How does an antibody grip a surface that is part grease and part charge? Our target is signal peptidase I from Mesomycoplasma, possibly just one domain of it. The site combines strands rich in isoleucine, valine and leucine with loops bearing acids and amides. A binder has to cover the hydrocarbon while compensating any polar group it takes away from water.

Here is the target: MFPTLQHGQKIFINRVKSPKRNDIVAFNYKEIVLIKRILGLPGDKIIVKDNEIYINDKKVATFIKSATFLFDGIVPENKFFAVGDNLENSSDSRDFGFFDLDDVIGIL

And here is the starting antibody Fv: VH: QVQLVESGGGVVRPGRSLRLSCAASGFTFSDNYMNWVRQAPGKGLEWVAYIKHDGSEKYYRDSVKGRFTISRDDSKNTLYLQMNSLRTEDTAVYYCARNDPNVIYDGENVNVFEVWGLGTTVTVSS VL: DIVMTQSPLSLSVTPGEPASISCRSSQSYLDNNGVNLIDWYLQKPGHSPQLLIYLILIRASGVPDRFSGSGSGTEYTLKISRVEAEDVGVYYCMQSTQYPLTFGQGTKLEIK

Predicted complex (target, then binder):
């Protein structure tokens, strides 16, 4: 690539624009394809504490590895909050913040 | 540019040993997860073994456990498969395969075989 | 071990017509997350396998958009919207969710 496969403009002709909460999505992030589960979508109330996540006042995740992205508010338009299902072995929104819905390649 | 070339195949009798090599070029070998896949004559593909980029984790199909050893030498950009106690059912073309380094699920590289070698033929017959 | 079952095992297609290959896994969920990681490979006659589709639905670099993948649960499908002569070969699905990694038996595609 090599053509810079890690920098490639991978074109997914049929972009999916309507993921639902708890969907597992594949999406582009800095030339890497990541696979994560959506916890928060635009309009959801989200609280990200050191070791817990609440969506619309319901606790949805507990983990030992502390989050570095802390947040208390509404998921912004065109953004989503997603985590790996192995919460202790994933770098995800708890570290990177919100991902962009425009970067979603597909719902798995 | 990115290339994998296997060698070390041959014709041997059952019970003997062979060591396959897979020479890698055009990428940073030490960053990459590697696999061996084989194909018996006229048959489908069969996964054989996996090695993590740092060599710390290895997996094998059950039929080769205890007989085959996957290893790597990053200073030589080479993947190896040591095959001991060979059996007639080990007869196949052996491919090395490089995982796509950019596909990550739950913090681990996913076994997506992006680059394949040319294959080397192993024939085990009496 | 997860068994991947392809059908049909062989098909003959008139150029320009669609083709569809299915792959069924022996289990609905291959890991604790309920995700099956399914890839598709094409082996053209006399060649090494090449990656075609990964993660169920993502085309590998350079793969034409006439190829698409879909599926969920135990059922996965590779579709070719218009078969061309260069598509001849054997198609394999593979699950990469758990070890041992396992391929389907292969589907041989020929031009009628």
């Amino acid at each position: 690539m090599f053509p810079t496969l890690q920098h490639g403009q991978k074109i997914f002709i049929n972009r999916v624009k309507s993921p639902k909460r708890n969907d597992i999505v594949a999406f582009n992030y800095k030339e890497i394809v990541l696979i994560k589960r959506i916890l928060g979508l635009p309009g959801d109330k989200i609280i990200v504490k050191d070791n817990e996540i609440y969506i619309n006042d319901k606790k949805v995740a507990t983990f030992i590895k502390s989050a570095t992205f802390l947040f208390d508010g509404i998921v912004p338009e065109n953004k989503f909050f997603a985590v790996g299902d192995n919460l202790e072995n994933s770098s995800d929104s708890r570290d990177f913040g919100f991902f962009d819905l425009d970067d979603v390649i597909g719902i798995l | 540019q990115v290339q994998l070339v296997e060698s070390g195949g041959g014709v041997v009798r059952p019970g003997r040993s062979l060591r396959l090599s897979c020479a890698a070029s055009g990428f940073t070998f030490s960053d990459n997860y590697m696999n061996w896949v084989r194909q018996a004559p006229g048959k489908g593909l069969e996964w054989v073994a996996y090695i993590k980029h740092d060599g710390s984790e290895k997996y094998y199909r059950d039929s080769v456990k205890g007989r085959f050893t996957i290893s790597r030498d990053d200073s030589k950009n080479t993947l190896y498969l040591q095959m001991n106690s060979l059996r007639t059912e080990d007869t196949a073309v052996y491919y090395c395969a490089r995982n796509d380094p950019n596909v990550i699920y739950d913090g681990e590289n996913v076994n997506v075989f992006e680059v394949w070698g040319l294959g080397t033929t192993v024939t085990v017959s009496s | 071990d997860i068994v991947m079952t392809q059908s049909p095992l062989s098909l003959s297609v008139t150029p320009g017509e669609p083709a569809s290959i299915s792959c069924r896994s022996s289990q609905s969920y291959l890991d604790n997350n309920g995700v099956n990681l399914i890839d598709w490979y094409l082996q053209k006659p006399g060649h090494s396998p090449q990656l075609l589709i990964y993660l169920i639905l993502i085309r590998a670099s350079g793969v034409p958009d006439r190829f698409s993948g879909s599926g969920s649960g135990t059922e996965y499908t590779l579709k070719i919207s218009r078969v061309e002569a260069e598509d001849v070969g054997v198609y394999y699905c593979m699950q990469s969710t758990q070890y041992p990694l396992t391929f389907g038996q292969g589907t041989k595609l020929e031009i009628k």

All structures and binding effects here are predictions, not measurements, and may be mistaken. Binder residues carry HC or LC for heavy or light chain, numbered sequentially along each chain, while residues without a prefix are the target's. Each trial modifies the working design, the best so far, and is compared with it. At the outset, the antibody cannot be placed on the target with any confidence.

Trial 1 is LC L57F, in CDR-L2, and it is predicted to bind better. A defined complex now appears, with the phenylalanine lying against I105, G106 and L108. Glycine has no side chain, so a broad, flat ring may be a good cover for that stretch of the target. We keep the substitution.

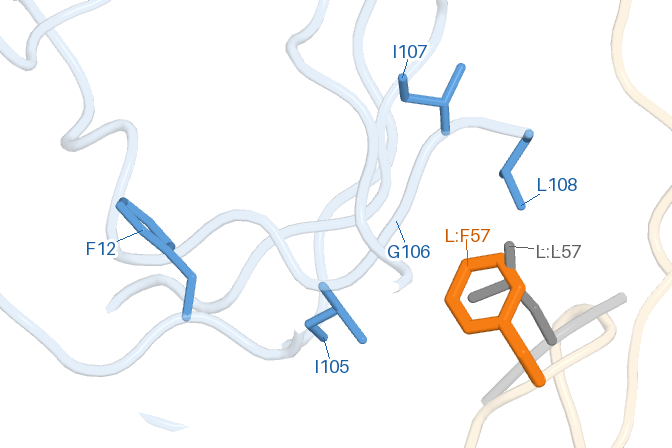
LC L57F near target I105, G106 and L108, with the old side chain in gray, the new one in orange and target residues in blue. The close-ups each come from a single predicted structure, whose polar contacts are dashed; the text follows the consensus of the predictions, so the two can differ.

Trial 2, HC N102L in CDR-H3, is expected to hurt. The asparagine residue makes a backbone-to-backbone hydrogen bond with V33, and with leucine the placement becomes uncertain. Leucine has the same backbone groups, so that bond does not explain the loss. Perhaps the position prefers a polar side chain.

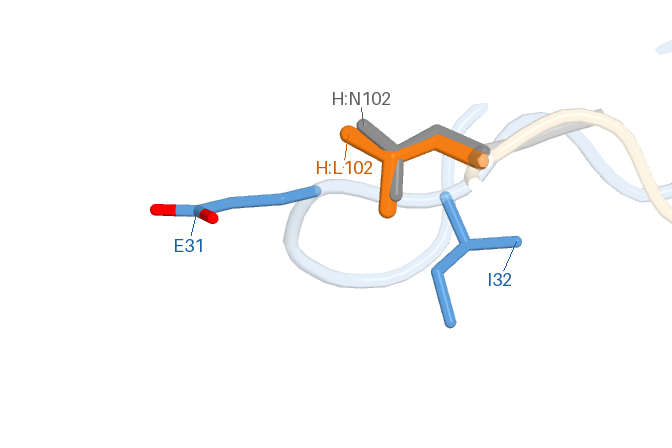
HC N102L beside target E31 and I32.

In trial 3, LC N33L in CDR-L1 leaves the prediction about level. A hydrogen bond from this residue's backbone to R37 gives way to packing against D85. One contact may simply pay for the other, and the asparagine stays.

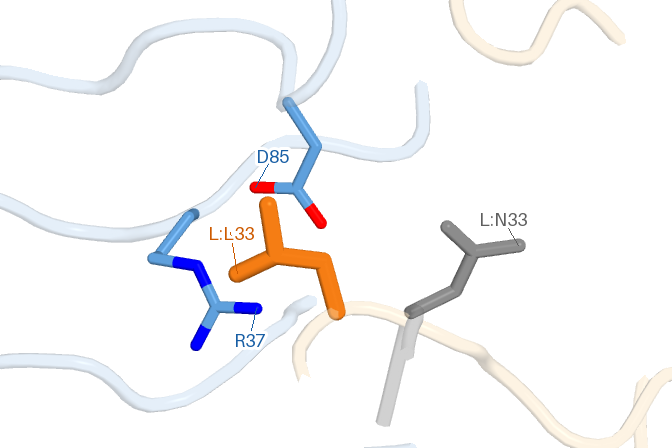
LC N33L with target R37 and D85.

Trial 4 makes HC Y105I, and the modelled interaction gets much weaker. The tyrosine rests on I35, whereas the isoleucine variant has no reliable binding mode. Being hydrophobic is evidently not enough here. The ring's reach, its shape or its hydroxyl could be what matters.

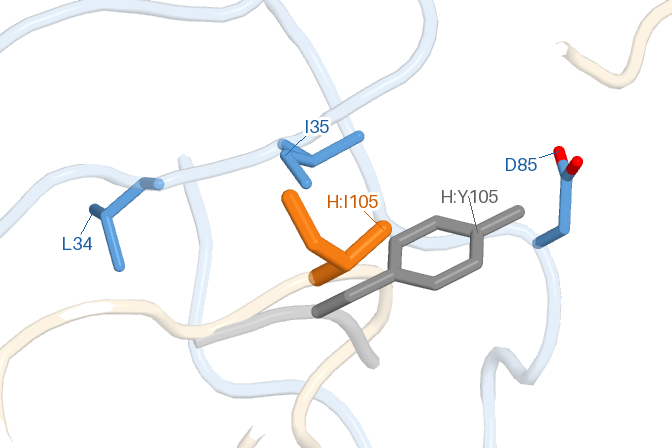
HC Y105I, with the variant laid onto the earlier design's pose, near target L34, I35 and D85.

Trial 5 pairs HC D106T with HC E108Q and comes out behind in the prediction. The aspartate sits against G84, D85 and N86, hydrogen bonds to the backbone of D85 and N86, and bonds to N89 through its own backbone. The glutamate only grazes N89. With both acids replaced, the complex is no longer well defined. A carboxylate is a good acceptor for a loop's backbone NH groups, so I suspect the aspartate is the greater loss, though the pair cannot prove it.

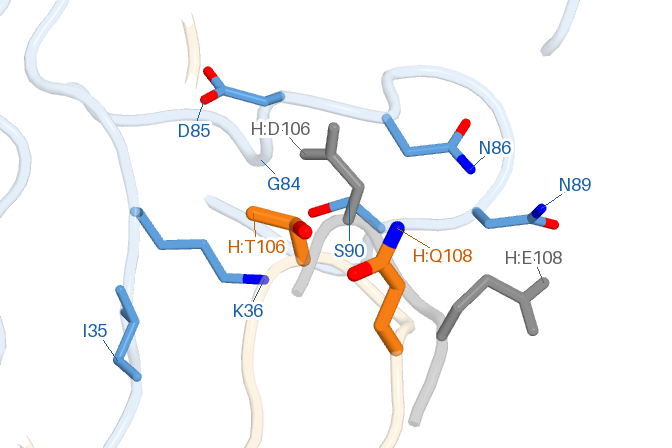
HC D106T and HC E108Q near target G84, D85, N86 and N89.

Trial 6 combines HC I104W and LC I58F, and is predicted to bind far more weakly. HC I104 touches I32 and L34 while its backbone pairs with V33 and I35, much as neighbouring strands do in a sheet. LC I58 leans on I105. With the aromatics in, no dependable placement remains. Either larger side chain might crowd its neighbours, and we cannot say which.

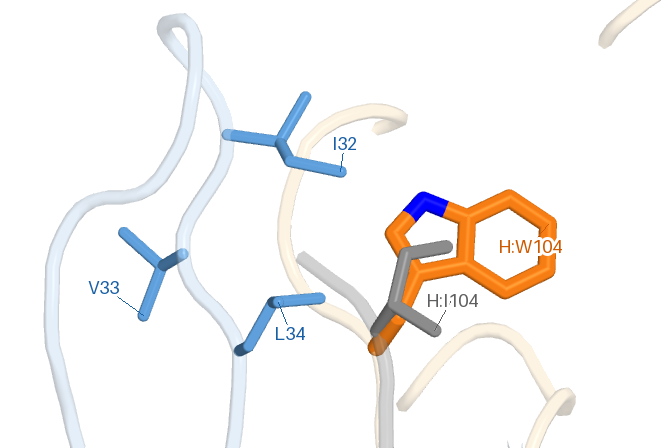
HC I104W beside target I32, V33 and L34.

In trial 7, LC F57Y is predicted to bind worse. Phenylalanine covers I105, G106 and L108, and adding just a hydroxyl leaves the antibody's position in doubt. A plausible reason is that the hydroxyl would have to shed water without finding a partner on this nonpolar patch.

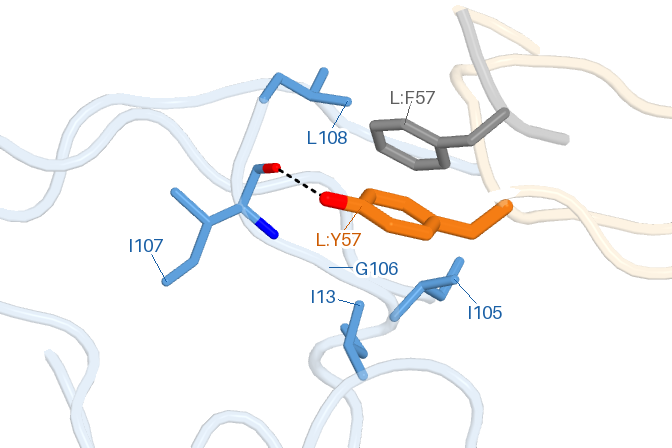
LC F57Y near target I105, G106 and L108.

Trial 8 brings HC H53S together with HC I104K, and the modelled interaction gets stronger. HC position 53, in CDR-H2, has no persistent contact before or after. The lysine gives up isoleucine's contact with L34 but keeps I32 and the backbone pairing with V33 and I35. Next door, HC V103 now packs against V33, and HC Y105 gains a hydrogen bond to D85. Lysine's flexible hydrocarbon stem may let the loop settle while its charge stays in water. Neither substitution is tested alone, and both join the working design.

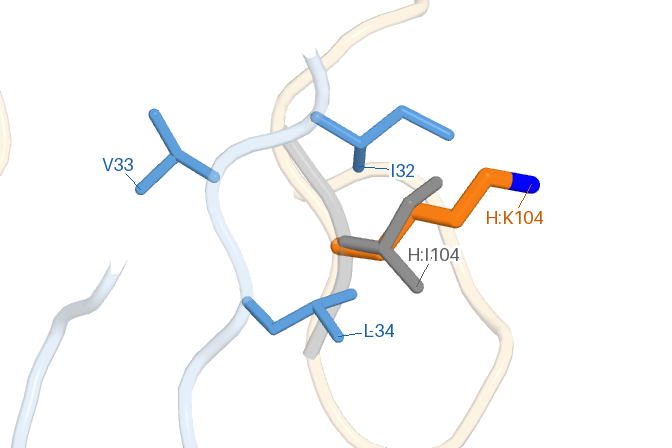
HC I104K with target I32, V33 and L34.

Trial 9, LC V35P, is predicted to bind more tightly. Valine touches I24 and L108, and proline keeps those while also reaching I35. The antibody shifts on the target, so that LC N36 pairs its backbone with that of L108, LC L55 meets L108, and HC Y105 presses against D85. Proline's ring restricts the backbone and may hold CDR-L1 in a shape that suits this hydrophobic patch. We carry it forward.

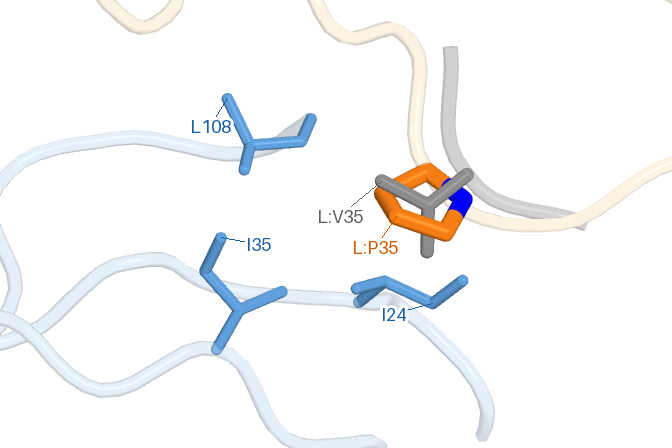
LC V35P near target I24, I35 and L108.

With HC V112I, trial 10 makes no real difference to predicted binding. Neither side chain stays in touch with the target. HC D106 loses its packing against G84, apparently at little cost, and we keep the valine.

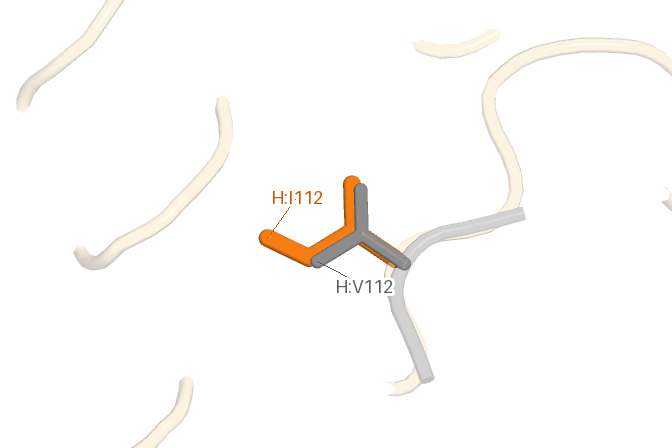
HC V112I, with no target residue close enough to draw.

Trial 11 joins HC N102R to LC D31E, and the prediction is essentially a tie. Arginine preserves the backbone bond to V33, which fits the idea that a polar residue is acceptable there. Neither acid at LC position 31 engages the target steadily. The working design is unchanged.

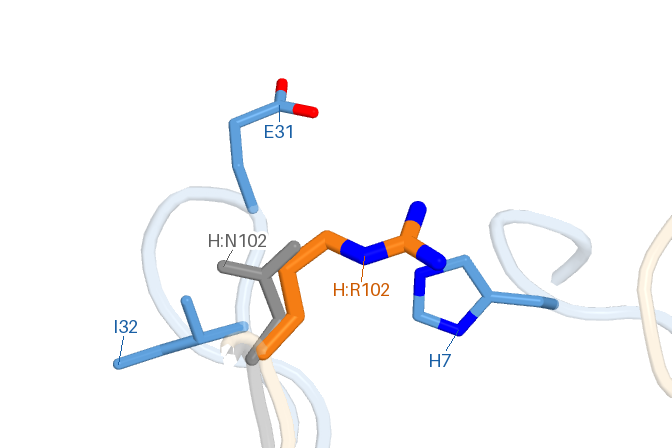
HC N102R near target H7, E31 and I32.

Trial 12 is LC Y99W, in CDR-L3, and is expected neither to help nor to hurt. Neither ring makes lasting contact with the target, so the extra aromatic surface probably has nothing to cover. Tyrosine remains.

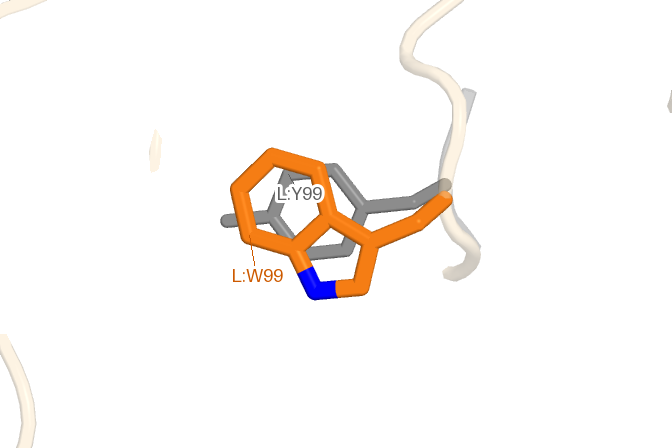
LC Y99W, with no target residue near enough to appear.

Trial 13, LC G34Y with LC I56W, comes out far behind in the prediction. The glycine brushes I24 and D85, and tyrosine, for all its size, only brushes I24. Tryptophan contacts L108 as isoleucine does. But look at the neighbours: LC N36 loses its backbone bond to L108, and LC L55 loses its packing there. Added bulk, or the loss of glycine's backbone freedom, may be prying this region away.

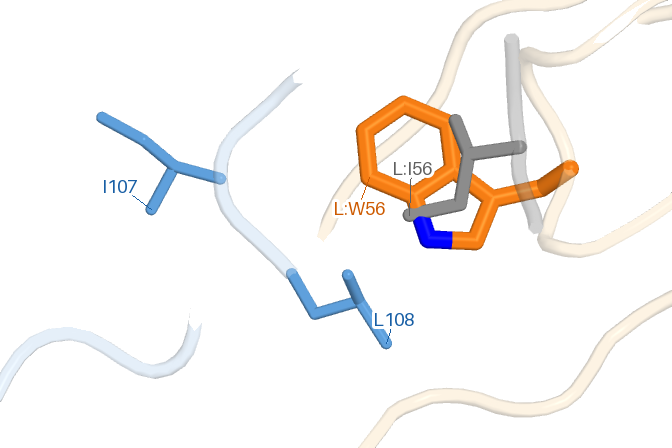
LC I56W beside target I107 and L108.

Trial 14 takes LC N36Y with LC I56M, and is predicted to bind much worse. Methionine still reaches L108, but the backbone bond from LC position 36 dwindles to a glancing touch, and LC L55 again comes off L108. This trial and the previous one both replace LC I56 and lose the same neighbouring contacts. That suggests the fit around L108 matters, without singling out a substitution.

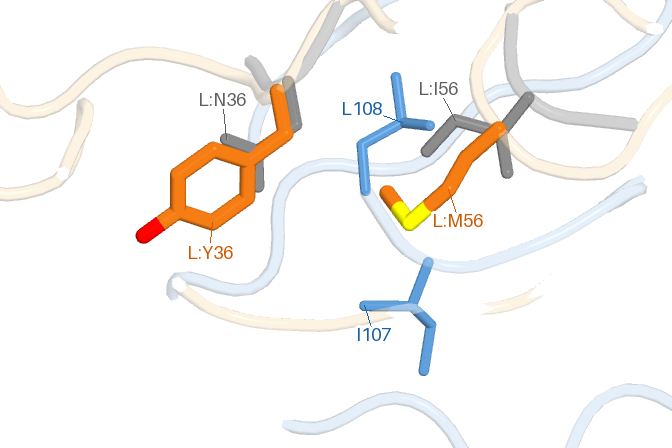
LC N36Y and LC I56M with target I107 and L108.

In trial 15, LC D31E and LC F57L together make the modelled interaction weaker. LC position 31 still has no regular partner. Phenylalanine by now rests only on G106, while leucine touches both I105 and G106, and LC N33 gains a hydrogen bond to R37. Yet the backbone bond between LC N36 and L108 disappears, which may outweigh those gains. Trial 1 points to the loss of phenylalanine as the likelier cause.

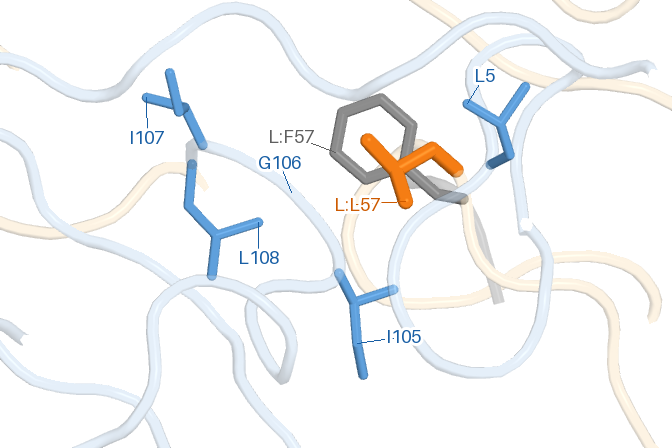
LC F57L near target I105, G106 and L108.

Trial 16 combines HC D100N and HC N102R, and comes out ahead in the prediction. HC position 100 has no consistent target contact either way, the arginine keeps the backbone bond to V33, and HC D106 loses its packing against G84. These contacts do not explain the gain. Since the arginine was part of a tie in trial 11, removing the aspartate's charge may contribute, alone or in concert with it. Both substitutions go into the working design.

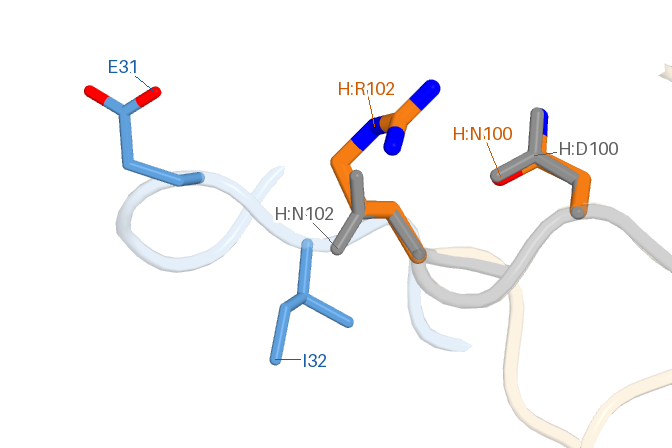
HC D100N and HC N102R, with target E31 and I32.

Trial 17, HC G107K with HC E108T, is expected to hurt. Glycine's light touch on N89 becomes lysine packing against D85, while threonine loses the glutamate's hydrogen bond to N89. HC D106 stops packing against D85. Elsewhere, HC R102 settles against E31, adding a salt bridge and a hydrogen bond to its backbone. That attractive new pairing seems unable to repay the disturbance at the target's polar loop, and neither substitution is kept.

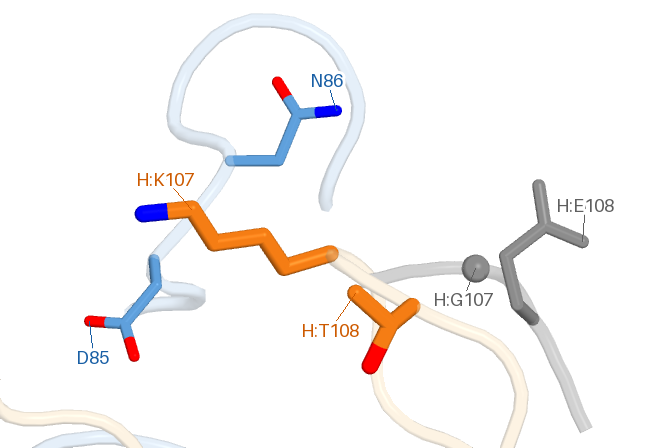
HC G107K and HC E108T near target D85 and N86, with the old binder laid onto the new pose.

The best design overall is therefore the one from trial 16, which is predicted to bind far better than the start and has a confidently modelled interface. It carries HC H53S, HC D100N, HC N102R, HC I104K, LC V35P and LC L57F.

Here is its sequence: VH: QVQLVESGGGVVRPGRSLRLSCAASGFTFSDNYMNWVRQAPGKGLEWVAYIKSDGSEKYYRDSVKGRFTISRDDSKNTLYLQMNSLRTEDTAVYYCARNNPRVKYDGENVNVFEVWGLGTTVTVSS VL: DIVMTQSPLSLSVTPGEPASISCRSSQSYLDNNGPNLIDWYLQKPGHSPQLLIYLIFIRASGVPDRFSGSGSGTEYTLKISRVEAEDVGVYYCMQSTQYPLTFGQGTKLEIK

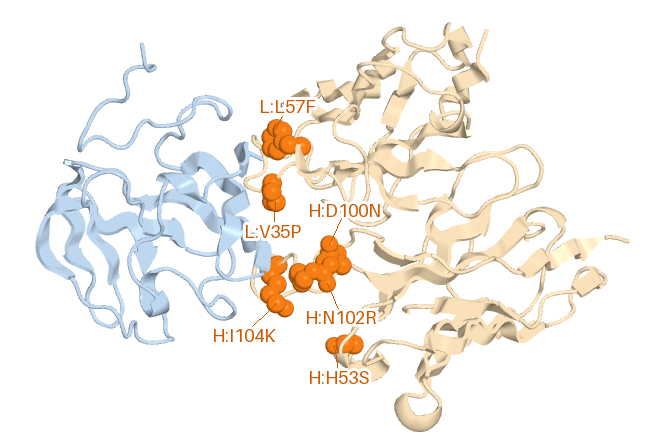
The whole final complex, with the target in pale blue, the binder in pale orange and side chains that differ from the start as orange spheres.

So what does this target want? In the heavy chain, the predictions favor a CDR-H3 that pairs backbone to backbone with V33 and I35, through HC R102 and HC K104. Long, flexible, polar-tipped side chains are accepted at those positions, with the small hydrophobic HC V103 between them. The loop then needs to meet the polar part of the site. The favored arrangement is a tyrosine at HC position 105, spanning I35 and D85, followed by acids at HC positions 106 and 108 that hydrogen bond with D85, N86 and N89.

In the light chain, the predictions favor a close, nonpolar fit: LC P35 against I24, I35 and L108, a plain phenyl ring at LC F57 over G106, and aliphatic side chains at LC L55, LC I56 and LC I58. The backbone bond from LC N36 to L108 looks worth protecting, since the variants that break it all fall behind.

They argue against leucine at HC position 102, isoleucine at HC position 105 and a hydroxyl on the ring at LC position 57. They also disfavor removing the acids at HC positions 106 and 108 together, and the combinations that put large aromatics where smaller residues already fit. Conservative changes away from the contacts offer little. Above all, judge a new contact by whether the backbone pairing and the neighbouring packing survive it.